# Single-residue changes in an antibody Fv modelled against dynein light chain Tctex-type 1

The target is dynein light chain Tctex-type 1 from Entelegynae.

Target sequence: MGKVQFPADVVSDIIKSVIREVFEQAKDVYPEIFAEKWAALIEEKVLWNLSKLNNPFNYIVCCAIMQKNGAGLHCISSCYWDDSTDGSCTIRWENFYLNCIVTVYGMSI

Starting Fv, with heavy (H:) and light (L:) chains each numbered sequentially: VH: QVQLVQSGAEVKKPGASVKVSCKASGYEFDIPNIHWVRQAPGQGLEWMGYISLYFGRAKYNEKFKGKATMTSDTSASTAYMELSSLRSDDTAVYYCARRDVMTLPNKLYWGQGTTVTVSS VL: DIVMTQSPSTLSASVGDRVTITCKASQSILFYLAWYQQKPGKAPKLLISDADTLASGVPSRFSGSGSGTEFTLTISSLQPDDFATYFCQQSYLYPWTFGQGTKLEIK

A model of the two together, with the target as the first chain:
């Protein structure tokens, strides 16, 4: 029997569905008063959906929401883990006013 | 307690229009979406679209673009759906249903339905 | 559009029976599936959300399972009050779509 691998495709679909749910109803602007709330909501909903998979993984969810202002963003992570089971998934979403970057890291228990 | 109260039954002639209302109560500090679903006599359920009461933005099922127009009055906590150029096959019960953005489980709270009858 | 197909279209069963209704999606909807009960002249009533989460106030004889493209609703011991039509609904992608319904008739 093989160990369960990080389900990258399913995690990607979960992240995309949460982003779609949260931002579909918002105006197409970057309201500073909502950014922290939106990021927390995305993280909470992603974790809820990940828990429904019932996989033996610990998860870290990171969400960044940035106003588009011409500045570049370069984000890199390095992991010391089990390459055969563990993994990560990053999804970028944007509209005219903002960038949203969500990364999920999964480590087998 | 979340409640959705819809306007009463309507009887219309072909070619007329009708505007159905859906008043939401019991929400505060949330971003409610009001969905519209129709059910023709003896038929299943069809999703027509939704409007965000907070943002005033509607999303339509392509099938109903041009037939349905969704609007809202945020100060009255009321969503409206207008059906234009009515035909006999628009006869149905029209439900509104509420989904709150901040609710983790995917829940819908349904109104009682509004019967629209189109007959000559 | 995601097509939701229920089976059977009509189901006859006796009080006390265990019944199962199946819903198939034309593509993966992960677990974004709800089950509704509807009686004549009334709005649909939510039974199960997110494939397996029992809605508040719904008797524990109702349960849901499945993910991806195949889902089931189970009533473990049928009661007279369960005579109704049952619908599945996906909320993964717009437009939201419903199954065509399963009419449960008690013999």
């Amino acid at each position: 029997m093989g160990k369960v691998q990080f389900p990258a495709d399913v995690v990607s679909d979960i992240i995309k569905s949460v982003i779609r749910e949260v931002f579909e109803q918002a105006k197409d602007v970057y309201p500073e008063i909502f950014a922290e709330k939106w990021a927390a909501l995305i993280e909470e909903k992603v974790l809820w959906n990940l828990s429904k998979l019932n996989n033996p993984f610990n998860y870290i969810v990171c969400c960044a929401i940035m106003q588009k202002n011409g500045a570049g963003l370069h984000c890199i992570s390095s992991c010391y883990w089990d390459d055969s089971t563990d993994g990560s998934c990053t999804i970028r979403w944007e509209n005219f006013y903002l960038n949203c970057i969500v990364t999920v890291y999964g480590m087998s228990i | 307690q979340v409640q959705l109260v819809q306007s009463g039954a309507e009887v219309k002639k072909p070619g007329a229009s009708v505007k159905v209302s859906c008043k939401a109560s019991g929400y505060e500090f949330d971003i409610p979406n009001i969905h519209w679903v129709r059910q023709a006599p003896g038929q299943g359920l069809e999703w027509m679209g939704y409007i965000s009461l907070y943002f005033g933005r509607a999303k339509y099922n392509e099938k109903f673009k041009g037939k349905a127009t969704m609007t809202s009055d945020t100060s009255a906590s009321t969503a409206y759906m207008e059906l234009s150029s009515l035909r006999s096959d628009d006869t149905a019960v029209y439900y509104c249903a509420r989904r709150d953005v901040m609710t983790l489980p995917n829940k819908l709270y349904w109104g009682q339905g509004t019967t629209v009858t189109v007959s000559s | 559009d995601i097509v939701m197909t229920q089976s059977p279209s009509t189901l006859s069963a006796s009080v006390g029976d265990r019944v199962t209704i199946t819903c198939k999606a034309s593509q993966s909807i992960l677990f974004y599936l709800a089950w509704y009960q509807q009686k004549p002249g009334k709005a649909p009533k939510l039974l199960i959300s997110d494939a397996d989460t029992l809605a508040s106030g719904v008797p524990s004889r109702f349960s849901g399972s499945g993910s991806g493209t195949e889902f089931t609703l189970t009533i473990s011991s049928l009661q007279p009050d369960d005579f109704a039509t049952y619908f599945c609904q996906q909320s993964y992608l717009y437009p939201w779509t419903f199954g065509q319904g399963t009419k449960l008739e008690i013999k």

All structures and binding outcomes described here come from computation rather than experiment.

## 1. Glutamine in place of L:Tyr92

Glutamine in place of L:Tyr92 is predicted to be a large regression from the reference, which at this point is the starting design. The CDR-L3 tyrosine rests against target Ser17 and forms a backbone hydrogen bond with target Arg20. The mutant cannot be placed reliably on the target, so its contacts are unknown. Glutamine keeps the same backbone atoms, which suggests that the missing ring is what matters. Tyrosine stays.

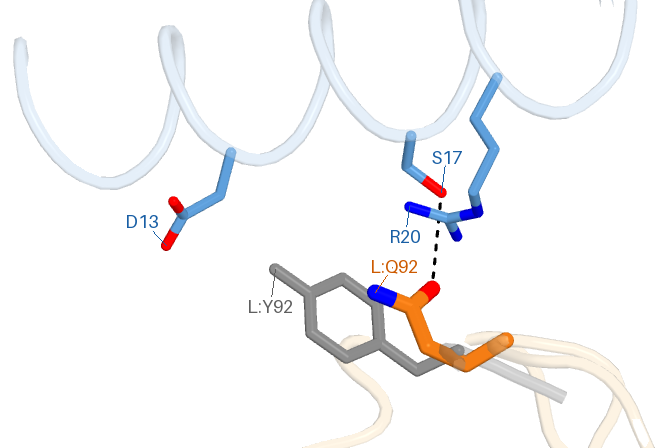
Glutamine (orange) in place of L:Tyr92 (gray), with target Asp13, Ser17 and Arg20 in blue. Dashes in these pictures mark polar contacts in a single prediction; the text follows the consensus of the predictions, so the two can differ.

## 2. Tryptophan in place of H:Met102

Tryptophan in place of H:Met102 is expected to leave binding about unchanged. This CDR-H3 methionine lies against target Lys37 and Leu41, and the indole keeps both while reaching target Trp38. Other contacts appear, including H:Val101 with target Glu21, but H:Tyr54 leaves target Phe34 and H:Phe55 leaves target Gln25. The gains and losses may cancel, and the change is not adopted.

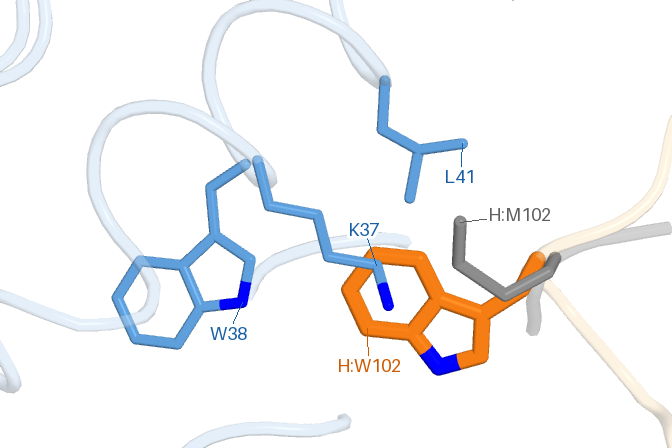
Tryptophan in place of H:Met102, with target Lys37, Trp38 and Leu41.

## 3. Asparagine in place of H:Leu104

In the model, asparagine in place of H:Leu104 appears to compromise binding severely. The CDR-H3 leucine sits against target Glu44 and Lys45, whose side chains offer hydrocarbon stems beneath their charged tips. No dependable binding geometry emerges for the mutant. A polar amide is plausibly a poor partner for those stems, and leucine is retained.

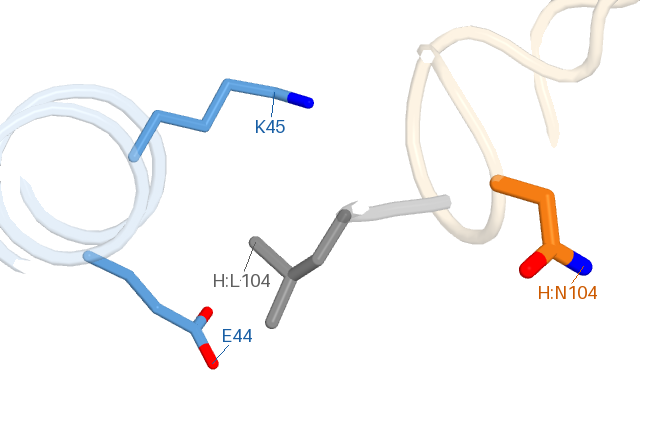
Asparagine in place of H:Leu104, overlaid on the reference pose with target Glu44 and Lys45.

## 4. Isoleucine in place of H:Met102

Isoleucine in place of H:Met102 is expected to lower affinity sharply. Methionine meets target Lys37 and Leu41, whereas the mutant's position on the target is too uncertain to assign contacts. Both residues are hydrophobic and the bulkier tryptophan is tolerated, so shape is a likelier cause than size: isoleucine branches next to the backbone and may distort the loop. The reference stands.

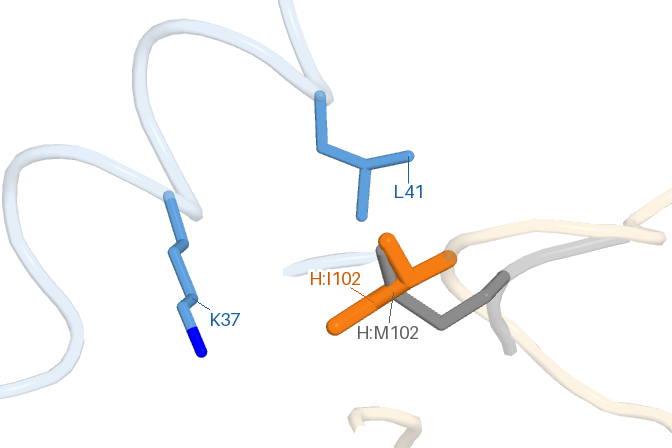
Isoleucine in place of H:Met102, with target Lys37 and Leu41.

## 5. Histidine in place of L:Leu30

With histidine in place of L:Leu30, the Fv is predicted to bind far worse. The CDR-L1 leucine lies against Asp13 and Ile14 on a target helix. The mutant yields no trustworthy complex, but one reading is that the polar imidazole suits the hydrophobic surface of target Ile14 poorly. The change is discarded.

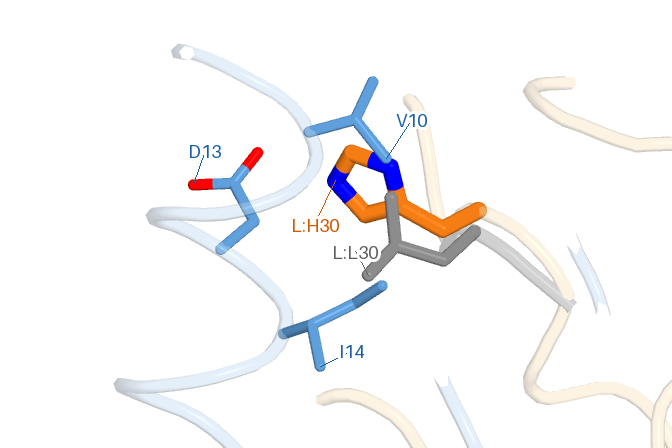
Histidine in place of L:Leu30, overlaid on the reference pose with target Val10, Asp13 and Ile14.

## 6. Lysine in place of H:Arg99

Lysine in place of H:Arg99 is a predicted improvement on the reference. The CDR-H3 arginine both rests against target Glu21 and forms a salt bridge with it. Lysine keeps only the bridge and lies near the like charge of target Lys45. Elsewhere, H:Tyr50 gains packing and a hydrogen bond with target Gln25, and L:Asp50 gains a hydrogen bond to target Trp48. The smaller cation may let these neighbours settle closer, outweighing any repulsion. This mutant becomes the reference.

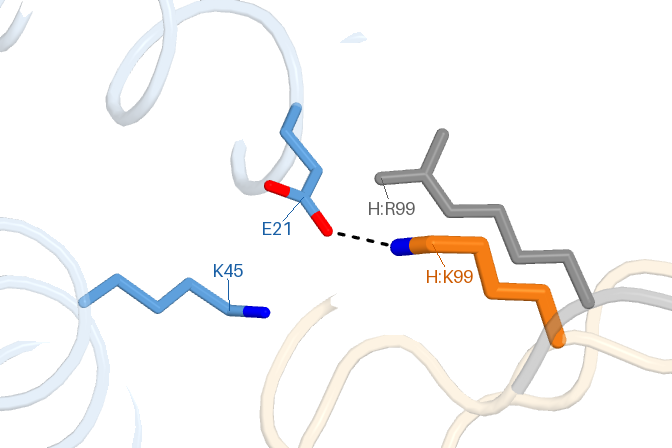
Lysine in place of H:Arg99, with target Glu21 and Lys45.

## 7. Tyrosine in place of L:Phe31

The prediction is that tyrosine in place of L:Phe31 greatly weakens binding. Both rings contact target Lys52 from CDR-L1, and tyrosine adds a hydrogen bond to its backbone. H:Asn106 also gains a bond to target Lys45. However, H:Tyr50 loses its hold on target Gln25, and L:Tyr32 loses its bond to target Asn49. Accommodating the hydroxyl may shift the Fv, although the contacts do not fully explain so large a loss. Phenylalanine stays.

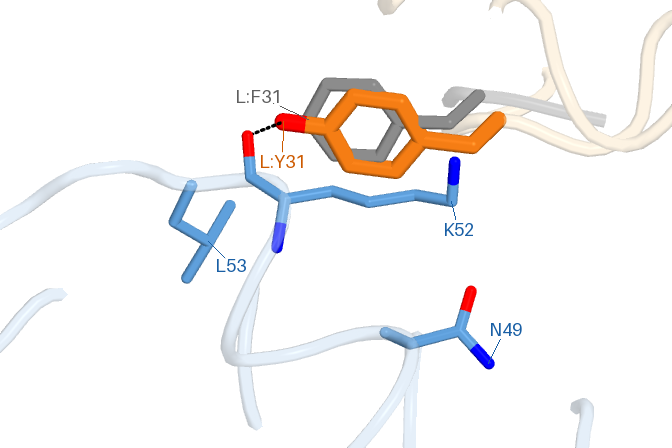
Tyrosine in place of L:Phe31, with target Asn49, Lys52 and Leu53.

## 8. Leucine in place of H:Phe29

By computation, leucine in place of H:Phe29 appears to be neutral. Either side chain only grazes target Lys37 from CDR-H1, so there is probably little to lose. A new hydrogen bond between H:Asn106 and target Lys45 brings no evident benefit, and the reference is unchanged.

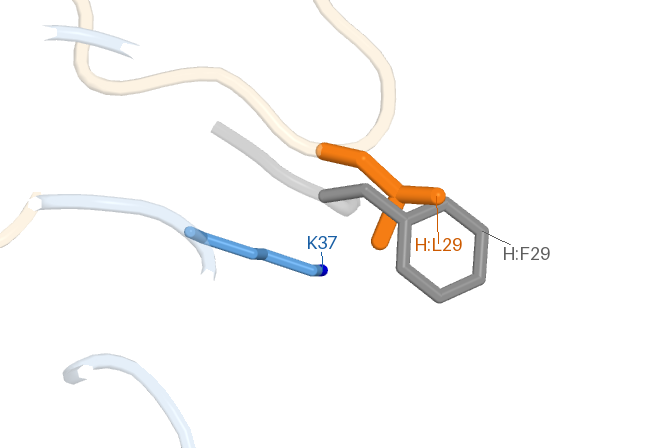
Leucine in place of H:Phe29, with target Lys37.

## 9. Serine in place of H:Met102

Serine in place of H:Met102 is expected to leave affinity roughly intact. In the current reference, methionine leans on target Leu41 alone, while serine merely brushes target Leu41 and Lys45. H:Val101 gains contact with target Val22, and hydrogen bonds from L:Tyr32 to target Ser17 and from L:Asp50 to target Trp48 disappear. Tolerance of so small a residue suggests that methionine contributes little. The change is not carried forward.

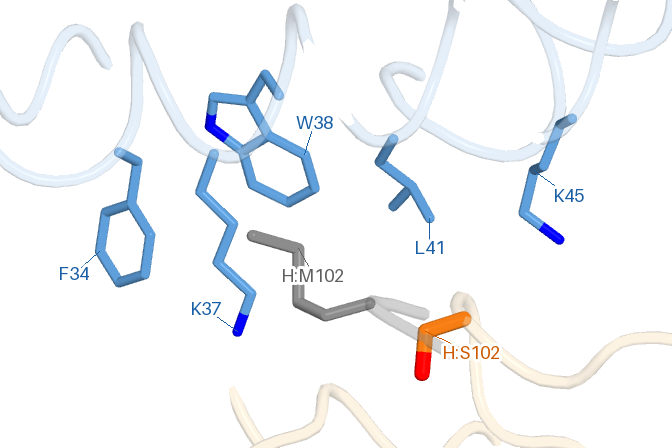
Serine in place of H:Met102, with target Phe34, Lys37, Trp38, Leu41 and Lys45.

## 10. Asparagine in place of L:Asp52

The mutant with asparagine in place of L:Asp52 is predicted to bind much like the reference. A salt bridge from CDR-L2 to target Lys52 becomes a hydrogen bond to the same residue. A neutral polar partner seems sufficient, perhaps because it costs less to shed its water. Aspartate remains.

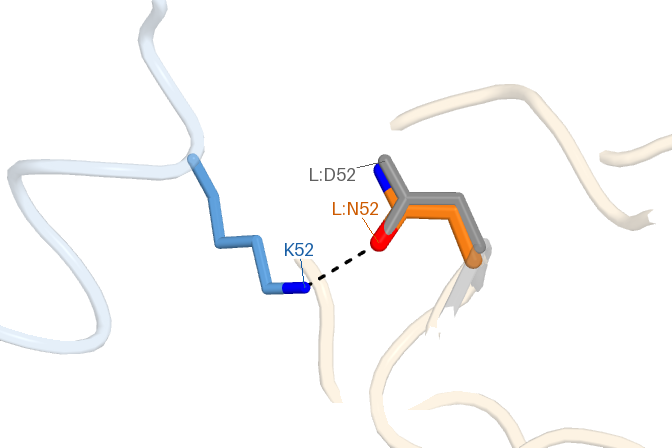
Asparagine in place of L:Asp52, with target Lys52.

## 11. Isoleucine in place of H:Phe55

Isoleucine in place of H:Phe55 is a computed regression from the reference. The CDR-H2 ring spans Gln25, Ala26 and Val29 in a target loop, whereas isoleucine reaches only Gln25. That target glutamine also loses its hydrogen bond from H:Tyr50 and its contact with H:Ser52. Reduced coverage of the loop probably outweighs new bonds from H:Asn106 to target Glu21 and Lys45. Phenylalanine is kept.

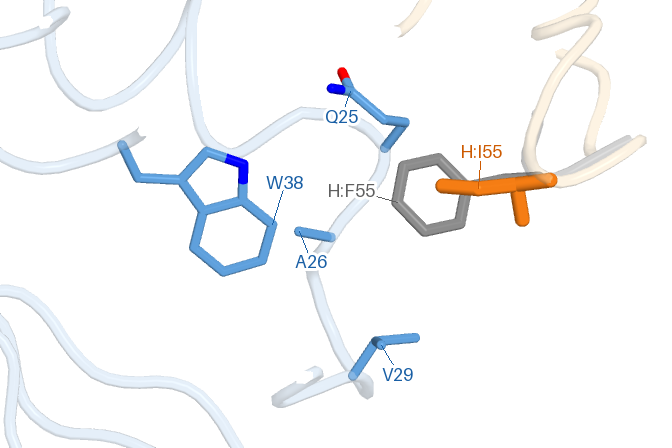
Isoleucine in place of H:Phe55, with target Gln25, Ala26, Val29 and Trp38.

## 12. Phenylalanine in place of H:Met102

Phenylalanine in place of H:Met102 is predicted to strengthen binding greatly. Where methionine meets only target Leu41, the ring engages target Val22, Trp38, Leu41 and Ile42, a hydrophobic patch formed by helical residues. H:Ile31 also closes on target Val22, and H:Tyr54 and H:Phe55 on target Trp38.

H:Phe55 gives up target Val29, and L:Tyr32 loses its hydrogen bonds to target Ser17 and Asn49. The flat, nonpolar ring apparently fits the patch well enough to more than repay those losses. This mutant, which also carries H:Lys99, becomes the reference.

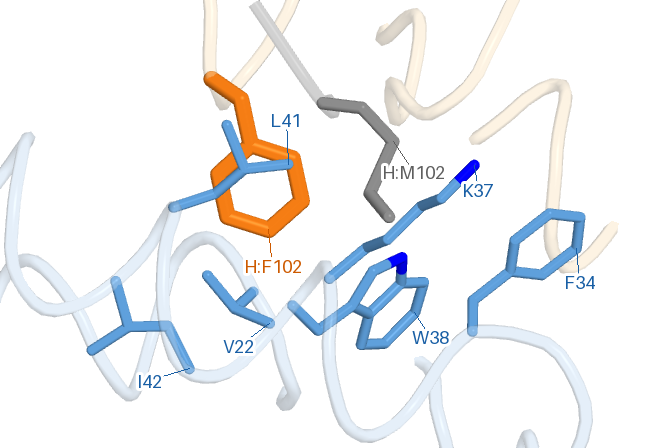
Phenylalanine in place of H:Met102, with target residues including Val22, Trp38, Leu41 and Ile42.

## 13. Serine in place of H:Asn33

As modelled, serine in place of H:Asn33 appears to compromise binding. The CDR-H1 asparagine makes only marginal contact with target Glu21, and serine only marginal contact with target Gln25. These contacts do not explain the decline. Asparagine stays.

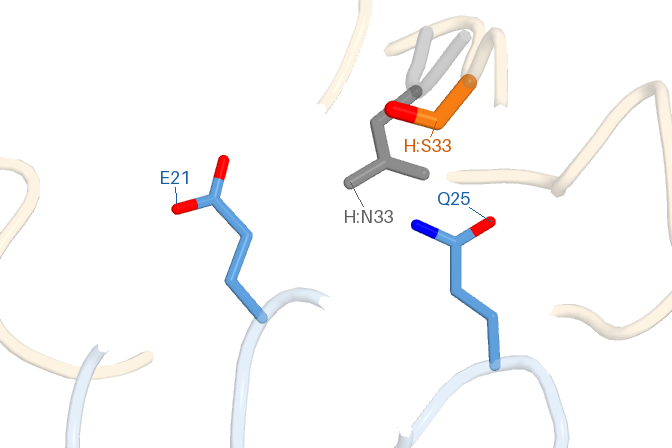
Serine in place of H:Asn33, with target Glu21 and Gln25.

## 14. Serine in place of H:Thr103

Serine in place of H:Thr103 is expected to leave affinity essentially intact. Neither residue touches the target consistently from this CDR-H3 position, so the threonine methyl group is probably dispensable. H:Phe55 regains target Val29 without clear benefit, and the reference stands.

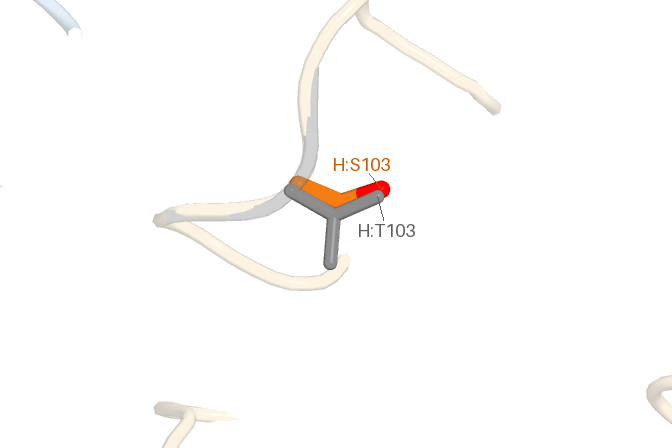
Serine in place of H:Thr103, with no target residue near enough to show.

## 15. Serine in place of H:Phe29

With serine in place of H:Phe29, predicted binding is about the same. In this reference the ring lies against target Phe34 and Lys37. Serine instead forms a hydrogen bond to that lysine, while H:Phe55 picks up target Val29. Together with the leucine mutant, this suggests a permissive position. The change is not adopted.

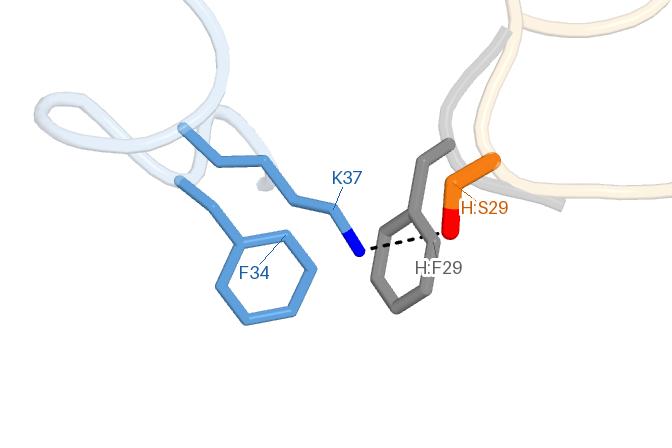
Serine in place of H:Phe29, with target Phe34 and Lys37.

## 16. Tryptophan in place of H:Phe102

Tryptophan in place of H:Phe102 is a large predicted regression from the reference. The indole keeps target Trp38 and Leu41 and adds Lys37, but no longer reaches Val22 or Ile42. H:Ile31 loses target Val22 and Trp38, and H:Tyr54 also loses the latter. New contacts from L:Leu30 to target Asp13 and from L:Tyr32 to target Ser17 do not compensate. The indole seems too large to seat as phenylalanine does, consistent with its merely matching methionine earlier. Phenylalanine is retained.

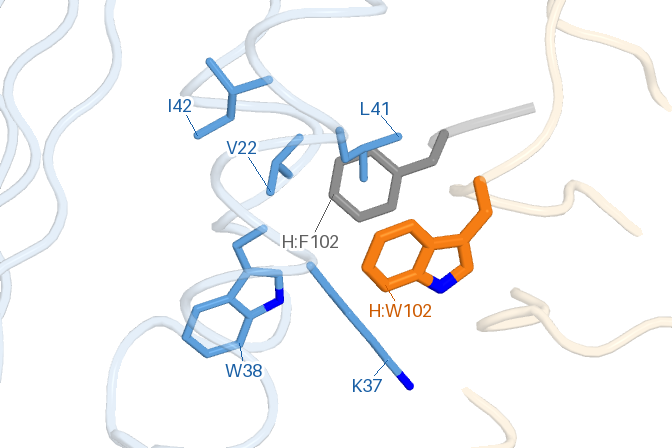
Tryptophan in place of H:Phe102, with target Val22, Lys37, Trp38, Leu41 and Ile42.

## Final design and target preferences

The best design carries lysine in place of H:Arg99 and phenylalanine in place of H:Met102. It is predicted to bind far better than the starting Fv, and its interface is modelled with confidence.

Final sequence: VH: QVQLVQSGAEVKKPGASVKVSCKASGYEFDIPNIHWVRQAPGQGLEWMGYISLYFGRAKYNEKFKGKATMTSDTSASTAYMELSSLRSDDTAVYYCARKDVFTLPNKLYWGQGTTVTVSS VL: DIVMTQSPSTLSASVGDRVTITCKASQSILFYLAWYQQKPGKAPKLLISDADTLASGVPSRFSGSGSGTEFTLTISSLQPDDFATYFCQQSYLYPWTFGQGTKLEIK

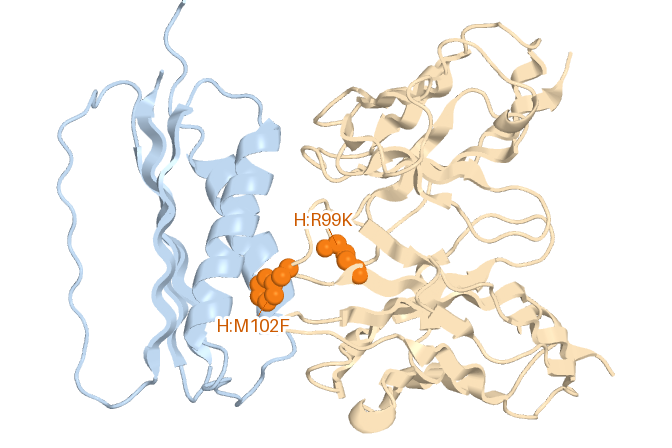
The final complex, with the target pale blue, the binder pale orange and the changed side chains, H:Lys99 and H:Phe102, as orange spheres.

Above all, the predictions favor phenylalanine at H:102, set against the hydrophobic patch of target Val22, Trp38, Leu41 and Ile42. Methionine, serine and tryptophan fall well short, and isoleucine is worse still, so shape seems to count for more than bulk or hydrophobicity alone. At H:99, they favor lysine over arginine as the partner for target Glu21.

Around this centre, the predictions favor aromatic rings at H:Phe55 against the target's Gln25 loop, at L:Phe31 against target Lys52, and at L:Tyr92 along the helix bearing target Asp13 and Arg20. Leucine is preferred at H:104, beside target Glu44, Lys45 and Trp48, and at L:30, near target Val10. Asparagine is preferred to serine at H:33 for reasons that remain unclear, while H:29, H:103 and L:52 tolerate the changes tried.

The predictions argue against polar replacements for those leucines, removal of the rings at H:55 and L:92, and an added hydroxyl at L:31. An extra hydrogen bond does not by itself signal better predicted binding, particularly when packing is lost elsewhere.